# A minibinder for 50S ribosomal protein L22

Target, bacterial 50S ribosomal protein L22: MIITAKATNLGSTPRKVNLVLKSIVGMTPDQALTSLSFTPKRAAGLVAKVIKQAIANANNNFKVGQVVLKIDSAFATKGRTIKKGHQAARGRFKPIEKVASHVTINLKVQTPNKPKLSK

Starting binder: SDDHRLVMFILLGVAYGLYAGMYPEKREEIRRRFERLIEQLPGTEQMRQAARENFEIALEWWRAQQ

The predicted pose of the binder on its target:
Amino acid sequence: MIITAKATNLGSTPRKVNLVLKSIVGMTPDQALTSLSFTPKRAAGLVAKVIKQAIANANNNFKVGQVVLKIDSAFATKGRTIKKGHQAARGRFKPIEKVASHVTINLKVQTPNKPKLSK
Amino acid sequence: SDDHRLVMFILLGVAYGLYAGMYPEKREEIRRRFERLIEQLPGTEQMRQAARENFEIALEWWRAQQ
């Protein structure tokens, strides 16, 4: 079973986002969030702890139907390009392009209660 | 960085949405905790909205699997 997470027109370039996405493919969300939390910001570490706890709580409460998530594939594509001009500078136009990203993350969902194959 | 933050918000949405789907009796409590979390974390409103959208996608996806 595959669940697809999506976000559109986000304010980072596809190249930068793809570098992050490449680093987390094959990880569980817990591992990915821990890896992402190794940024210089201390607040990211607190986020990773909260997510880890939330995932652990779900697993503990649903031991029989425990859900296993794995990042199966992830990629970013070019989204909307917004040309911004600096008309504030009189007599001078400086074009600024803001390239957005469309992000797709496919997570493989496995349940420990595998459906019995009757055939 | 904004790249890492963006990906974190998406994954948060998916994780909490699945959690809310698995526990229908606690769904509103889980939703409130999710909203508090994404409001407290540094990020843009666009990132928070992406998290919310993926929360609903994951919740509905789980319900459809039942």

All structures here were predicted, and the binding outcomes were computed from them rather than measured.

## The hydrophobic face of helix 1

In trial 1, L11→E + P42→A + Q46→N greatly reduced predicted binding relative to the starting baseline. Binder L11 had packed against target L33, I71 and I105, P42 had grazed target A43, and Q46 had hydrogen-bonded to the backbone of target N9. The variant could not be placed reliably. Burying a charge among hydrophobic residues was the likeliest cause, though no substitution was tested alone.

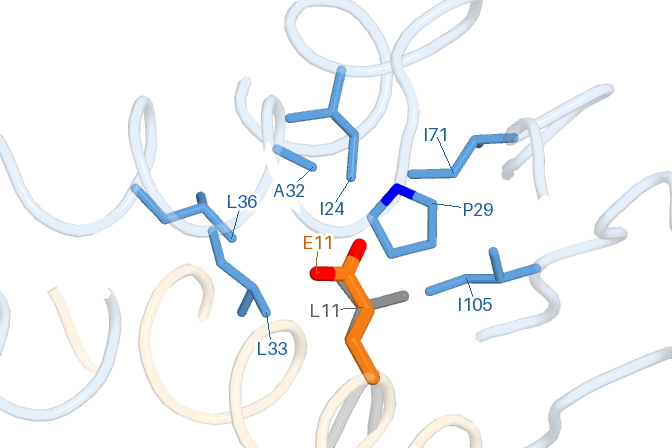
L11→E laid onto the baseline pose near target L33, I71 and I105, with the old side chain gray, the new one orange and target residues blue. Each close-up shows one of several predicted models, with close polar atoms joined by dashes; the discussion ignores those that don't recur across predictions.

For I10→V + Q46→Y in trial 2, binding was expected to fall. Binder I10 had rested on target A7, V103 and I105, a strand surface that the shorter valine hardly reached, and binder V7 lost target V20. Y46 bonded to the target backbone at T8 instead of N9. Looser packing may have accounted for the decline.

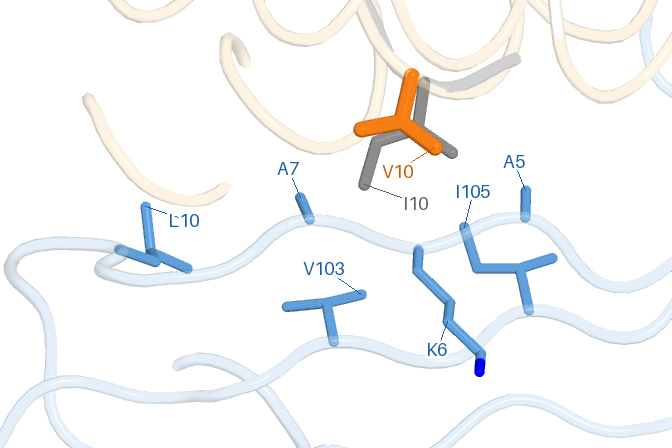
I10→V beside target A7, V103 and I105.

With M8→F + I10→Y in trial 3, modelled binding suffered badly. Binder M8 had lain against target L33 and L36, and I10 against the target's strands. No dependable pose emerged, perhaps because these spaces could not accommodate rigid aromatic rings.

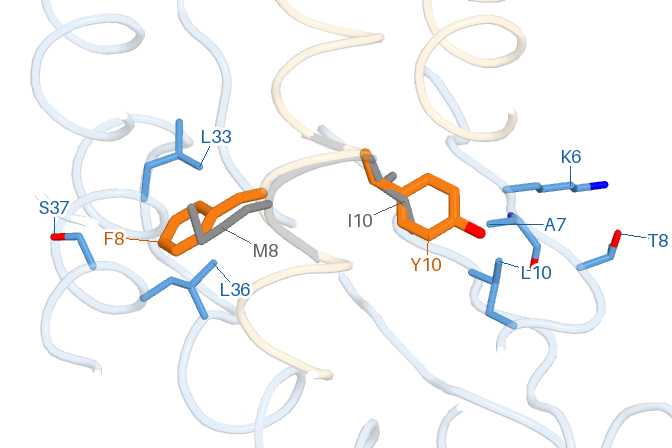
M8→F + I10→Y laid onto the baseline pose near target A7, L10, L33 and L36.

## Helix 1 and the patch around target N61

In trial 4, Y19→K + Q65→N boosted predicted binding and became the baseline. Binder Y19 had made no steady contact, whereas the flexible lysine packed against target N61, a possible source of the gain. N65 kept the contact with target M1, and binder M22 lost target F62.

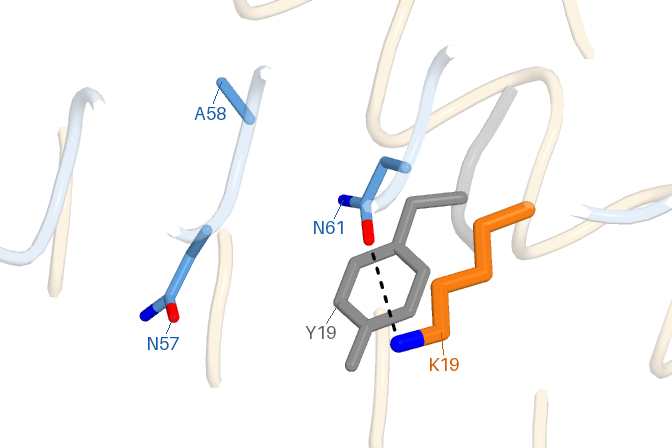
Y19→K beside target N57, A58 and N61.

For H4→Y + K19→Y in trial 5, the prediction was that binding would fall. Binder Y4 kept histidine's contacts with target V20 and L36 but lost target F38. Y19 still touched target N61 and added a hydrogen bond to it, and new packing appeared elsewhere, so the contacts did not readily explain the result.

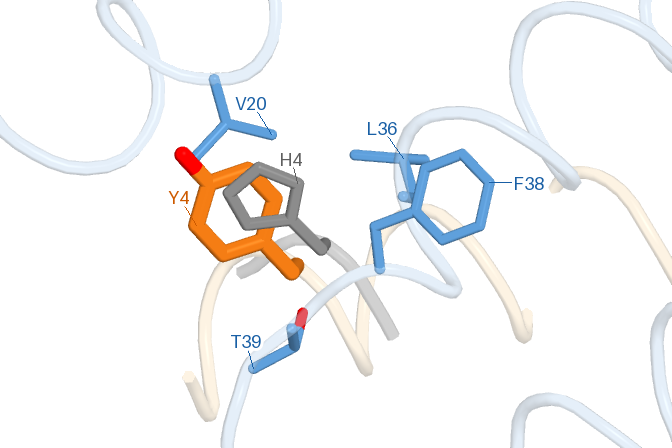
H4→Y beside target V20, L36, F38 and T39.

With L11→V + Y16→S in trial 6, computed binding suffered severely. In the baseline, binder L11 packed against target L33, and Y16 brushed target N57 and N61. The variant had no reliable placement; both side chains shrank and may have left the interface underfilled.

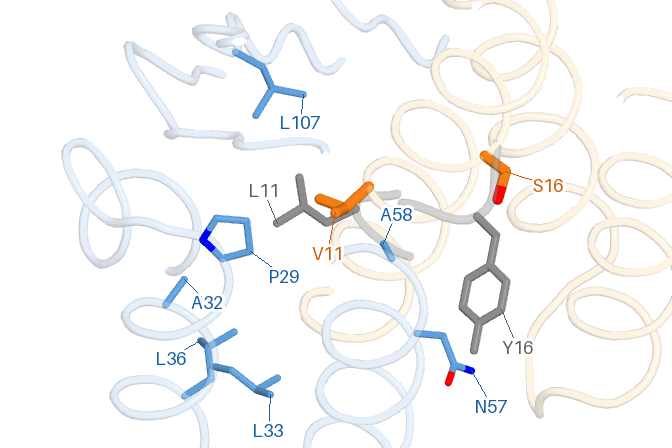
L11→V + Y16→S near target L33, L36, N57 and A58.

## The target's S12 loop and its surroundings

In trial 7, D3→A + A15→M boosted modelled binding, and both were carried forward. Binder A3 gave up aspartate's hydrogen bond to target S12 but packed against target V17 as well as K16. A15 had touched target A58, while the longer methionine reached target P29 and L33. Binder L6, M8 and Y16 also gained contacts. Added hydrophobic packing plausibly outweighed the lost bond.

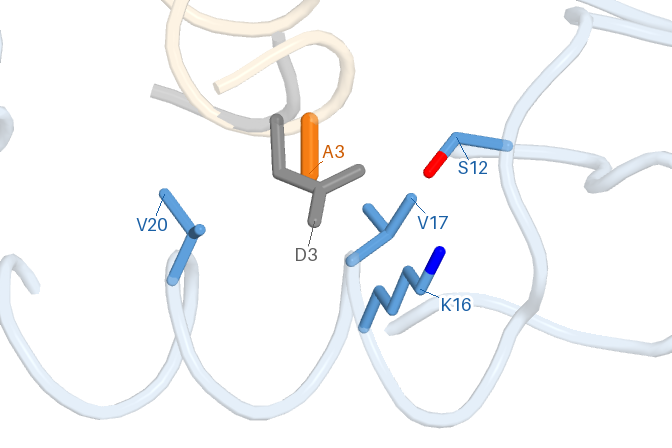
D3→A beside target S12, K16 and V17.

For A3→F + N54→H in trial 8, binding was expected to fall steeply. Binder A3 had sat against target K16 and V17, while N54 had touched target A5 and bonded to the backbone of target K6. Without a trustworthy pose, crowding by phenylalanine and disruption of that bond both remained possible causes.

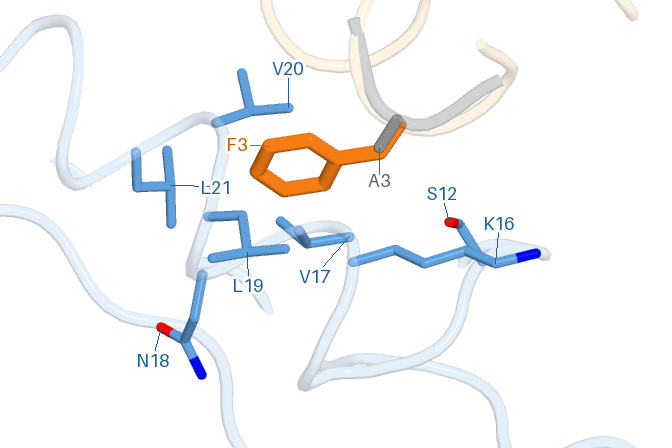
A3→F laid onto the baseline pose near target S12, K16, V17 and V20.

With L6→D + K19→G + I57→M in trial 9, predicted binding improved, giving a new baseline. Binder L6 had packed against target L10 and S12; aspartate kept the former contact and hydrogen-bonded to the serine's side chain and backbone, apparently a better match for this polar loop. M57 settled onto target I3 and A5, a strand that isoleucine had only skimmed. These gains seemed to offset losses that included binder K19's contacts with target F62 and V64, as G19 merely grazed target N61.

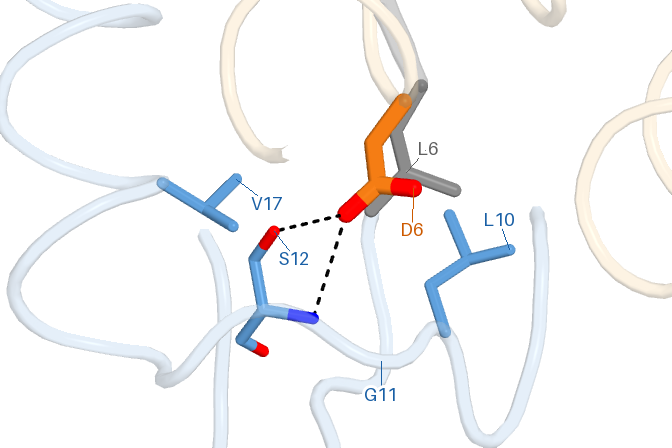
L6→D beside target L10, G11 and S12.

## The target's helices and the strand around N9

In trial 10, M8→F + Y23→K sharply reduced computed binding. Binder M8 had fitted among target L33, L36, S37 and I51, and Y23 had bonded to the target backbone at N61 and G65. As in trial 3, a variant with F8 found no reliable pose. This suggested a need for methionine's flexibility, although the partner substitution could have been responsible each time.

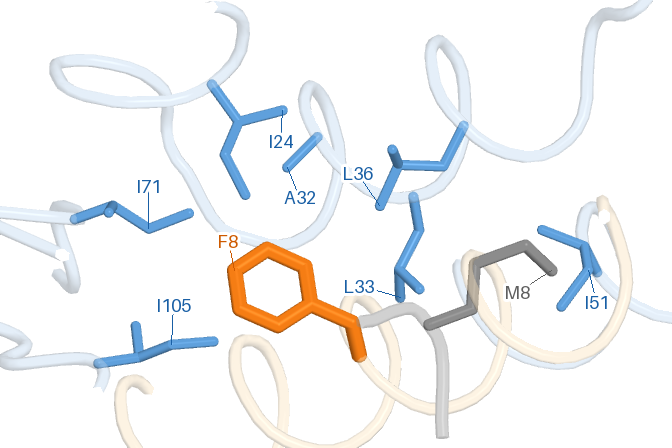
M8→F laid onto the baseline pose near target L33, L36 and I51.

For R33→L + A50→R in trial 11, binding was expected to hold about level, and the baseline stayed. Binder A50 had barely reached target A7 and L10; arginine packed against both and bonded to the target backbone at T8 and N9. Binder position 33 remained loosely engaged. However, D6 lost its bonds to target S12, which may have cancelled the gain.

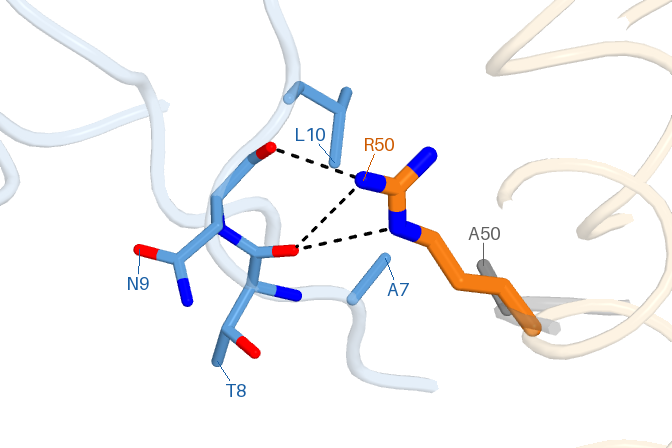
A50→R beside target A7, T8, N9 and L10.

With H4→Y + R33→Y in trial 12, modelled binding improved, and both entered the baseline. Binder Y4 added target T39 to the contacts with V20 and L36. Where R33 had only brushed target N57, tyrosine packed against it and bonded to the backbone of target Q53. Binder S1 also engaged target G11 and S12. Since H4→Y had been part of a loss in trial 5, Y33 or the changed background may have made the difference.

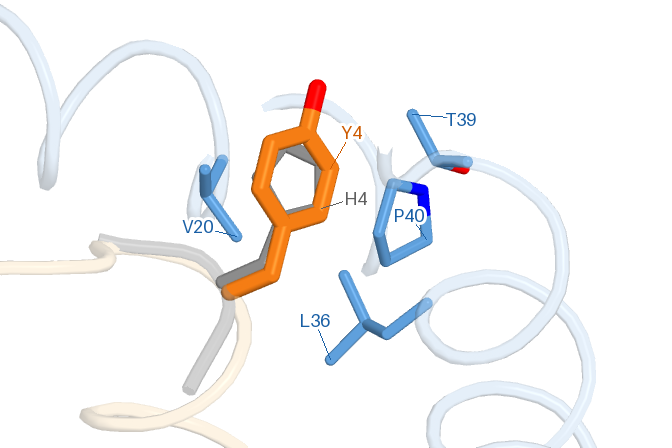
H4→Y beside target V20, L36, T39 and P40.

## The binder's N-terminus and the target's strands

In trial 13, Y4→H + D6→L + M57→I greatly reduced predicted binding. Binder H4 lost target T39, L6 could not replace aspartate's bonds to target S12, and I57 left target I3 and A5, only grazing T4. Binder S1 and A3 also lost bonds to target S12, suggesting that the contacts around this loop supported one another.

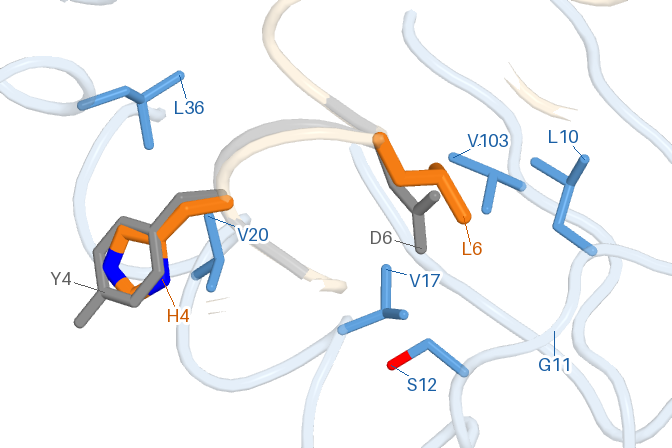
Y4→H + D6→L near target L10, S12, V20 and L36.

For Y4→Q + I10→T + L37→V in trial 14, binding was predicted to fall a long way. Binder Q4 still touched target V20, L36 and T39, and V37 still touched target A54. The smaller, polar T10 kept target I105 but lost A7 and V103. Together with trial 2, this pointed toward position 10, though binder S1 and M8 lost contacts too.

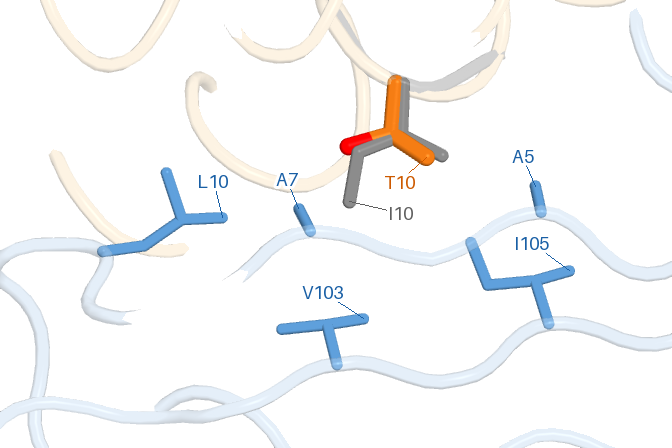
I10→T beside target A7, V103 and I105.

With Y4→F + L18→F in trial 15, computed binding was essentially unaffected, and neither was kept. Binder F4 retained target V20, L36 and T39, suggesting that the hydroxyl mattered little. F18 kept target L69 and exchanged target I3 for V68 and V109, while binder Y23 lost its bond to the backbone of target F62.

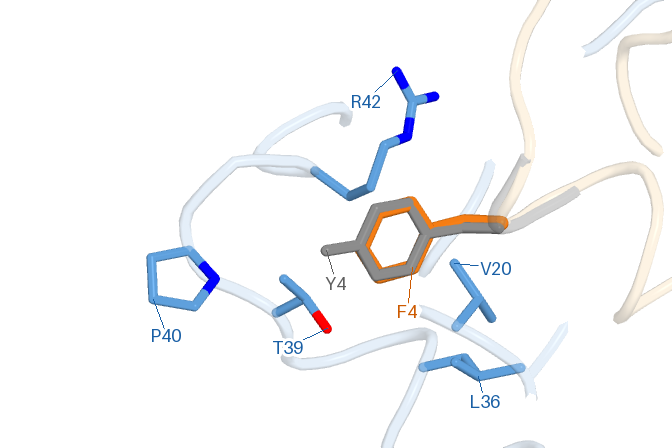
Y4→F beside target V20, L36 and T39.

In trial 16, S1→E + N54→K reduced modelled binding by a large margin. Binder S1 had nestled against target G11 and S12 and hydrogen-bonded to the latter; glutamate instead formed a salt bridge with target K16. K54 preserved the contact with target A5 and the bond to the backbone of target K6. The salt bridge may have been a poor trade for the loop contacts, though a cost from lysine could not be excluded.

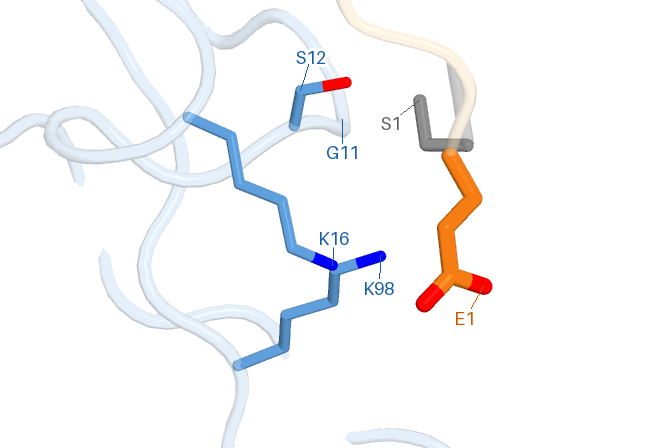
S1→E beside target G11, S12 and K16.

## The interface as a whole

The best design came from trial 12 and was predicted to bind far better than the start, with a confidently modelled interface. It carried D3→A + H4→Y + L6→D + A15→M + Y19→G + R33→Y + I57→M + Q65→N.

Final binder: SDAYRDVMFILLGVMYGLGAGMYPEKREEIRRYFERLIEQLPGTEQMRQAARENFEMALEWWRANQ

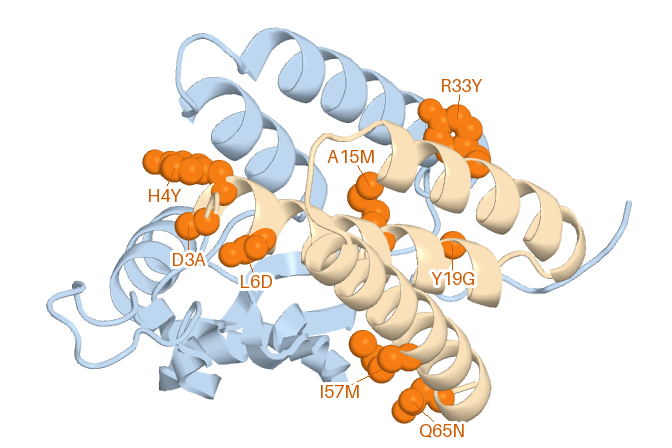
The whole final complex, with the target pale blue, the binder pale orange and side chains that differ from the start as orange spheres.

Because substitutions always came in groups, preferences at single positions remained inferences. The predictions favored a closely fitted hydrophobic face on binder helix 1: I10 against target A7, V103 and I105, and M8, L11 and M15 around target L33. At the target's S12 loop they favored short hydrogen-bonding side chains, binder S1 and D6, with a small A3 between them. Around this core, they favored an aromatic ring at binder position 4, Y16 and Y33 near target N57, Y23 near target F62, and N54 and M57 along the target's first strand, where the unvaried binder W61 also lay.

The predictions argued against charge or a shorter side chain at binder position 11, smaller or more polar residues at 10, and aromatic rings at 3, 8 or 10. They also gave no advantage to designs that gained new contacts while giving up the bonds from binder S1 or D6 to target S12.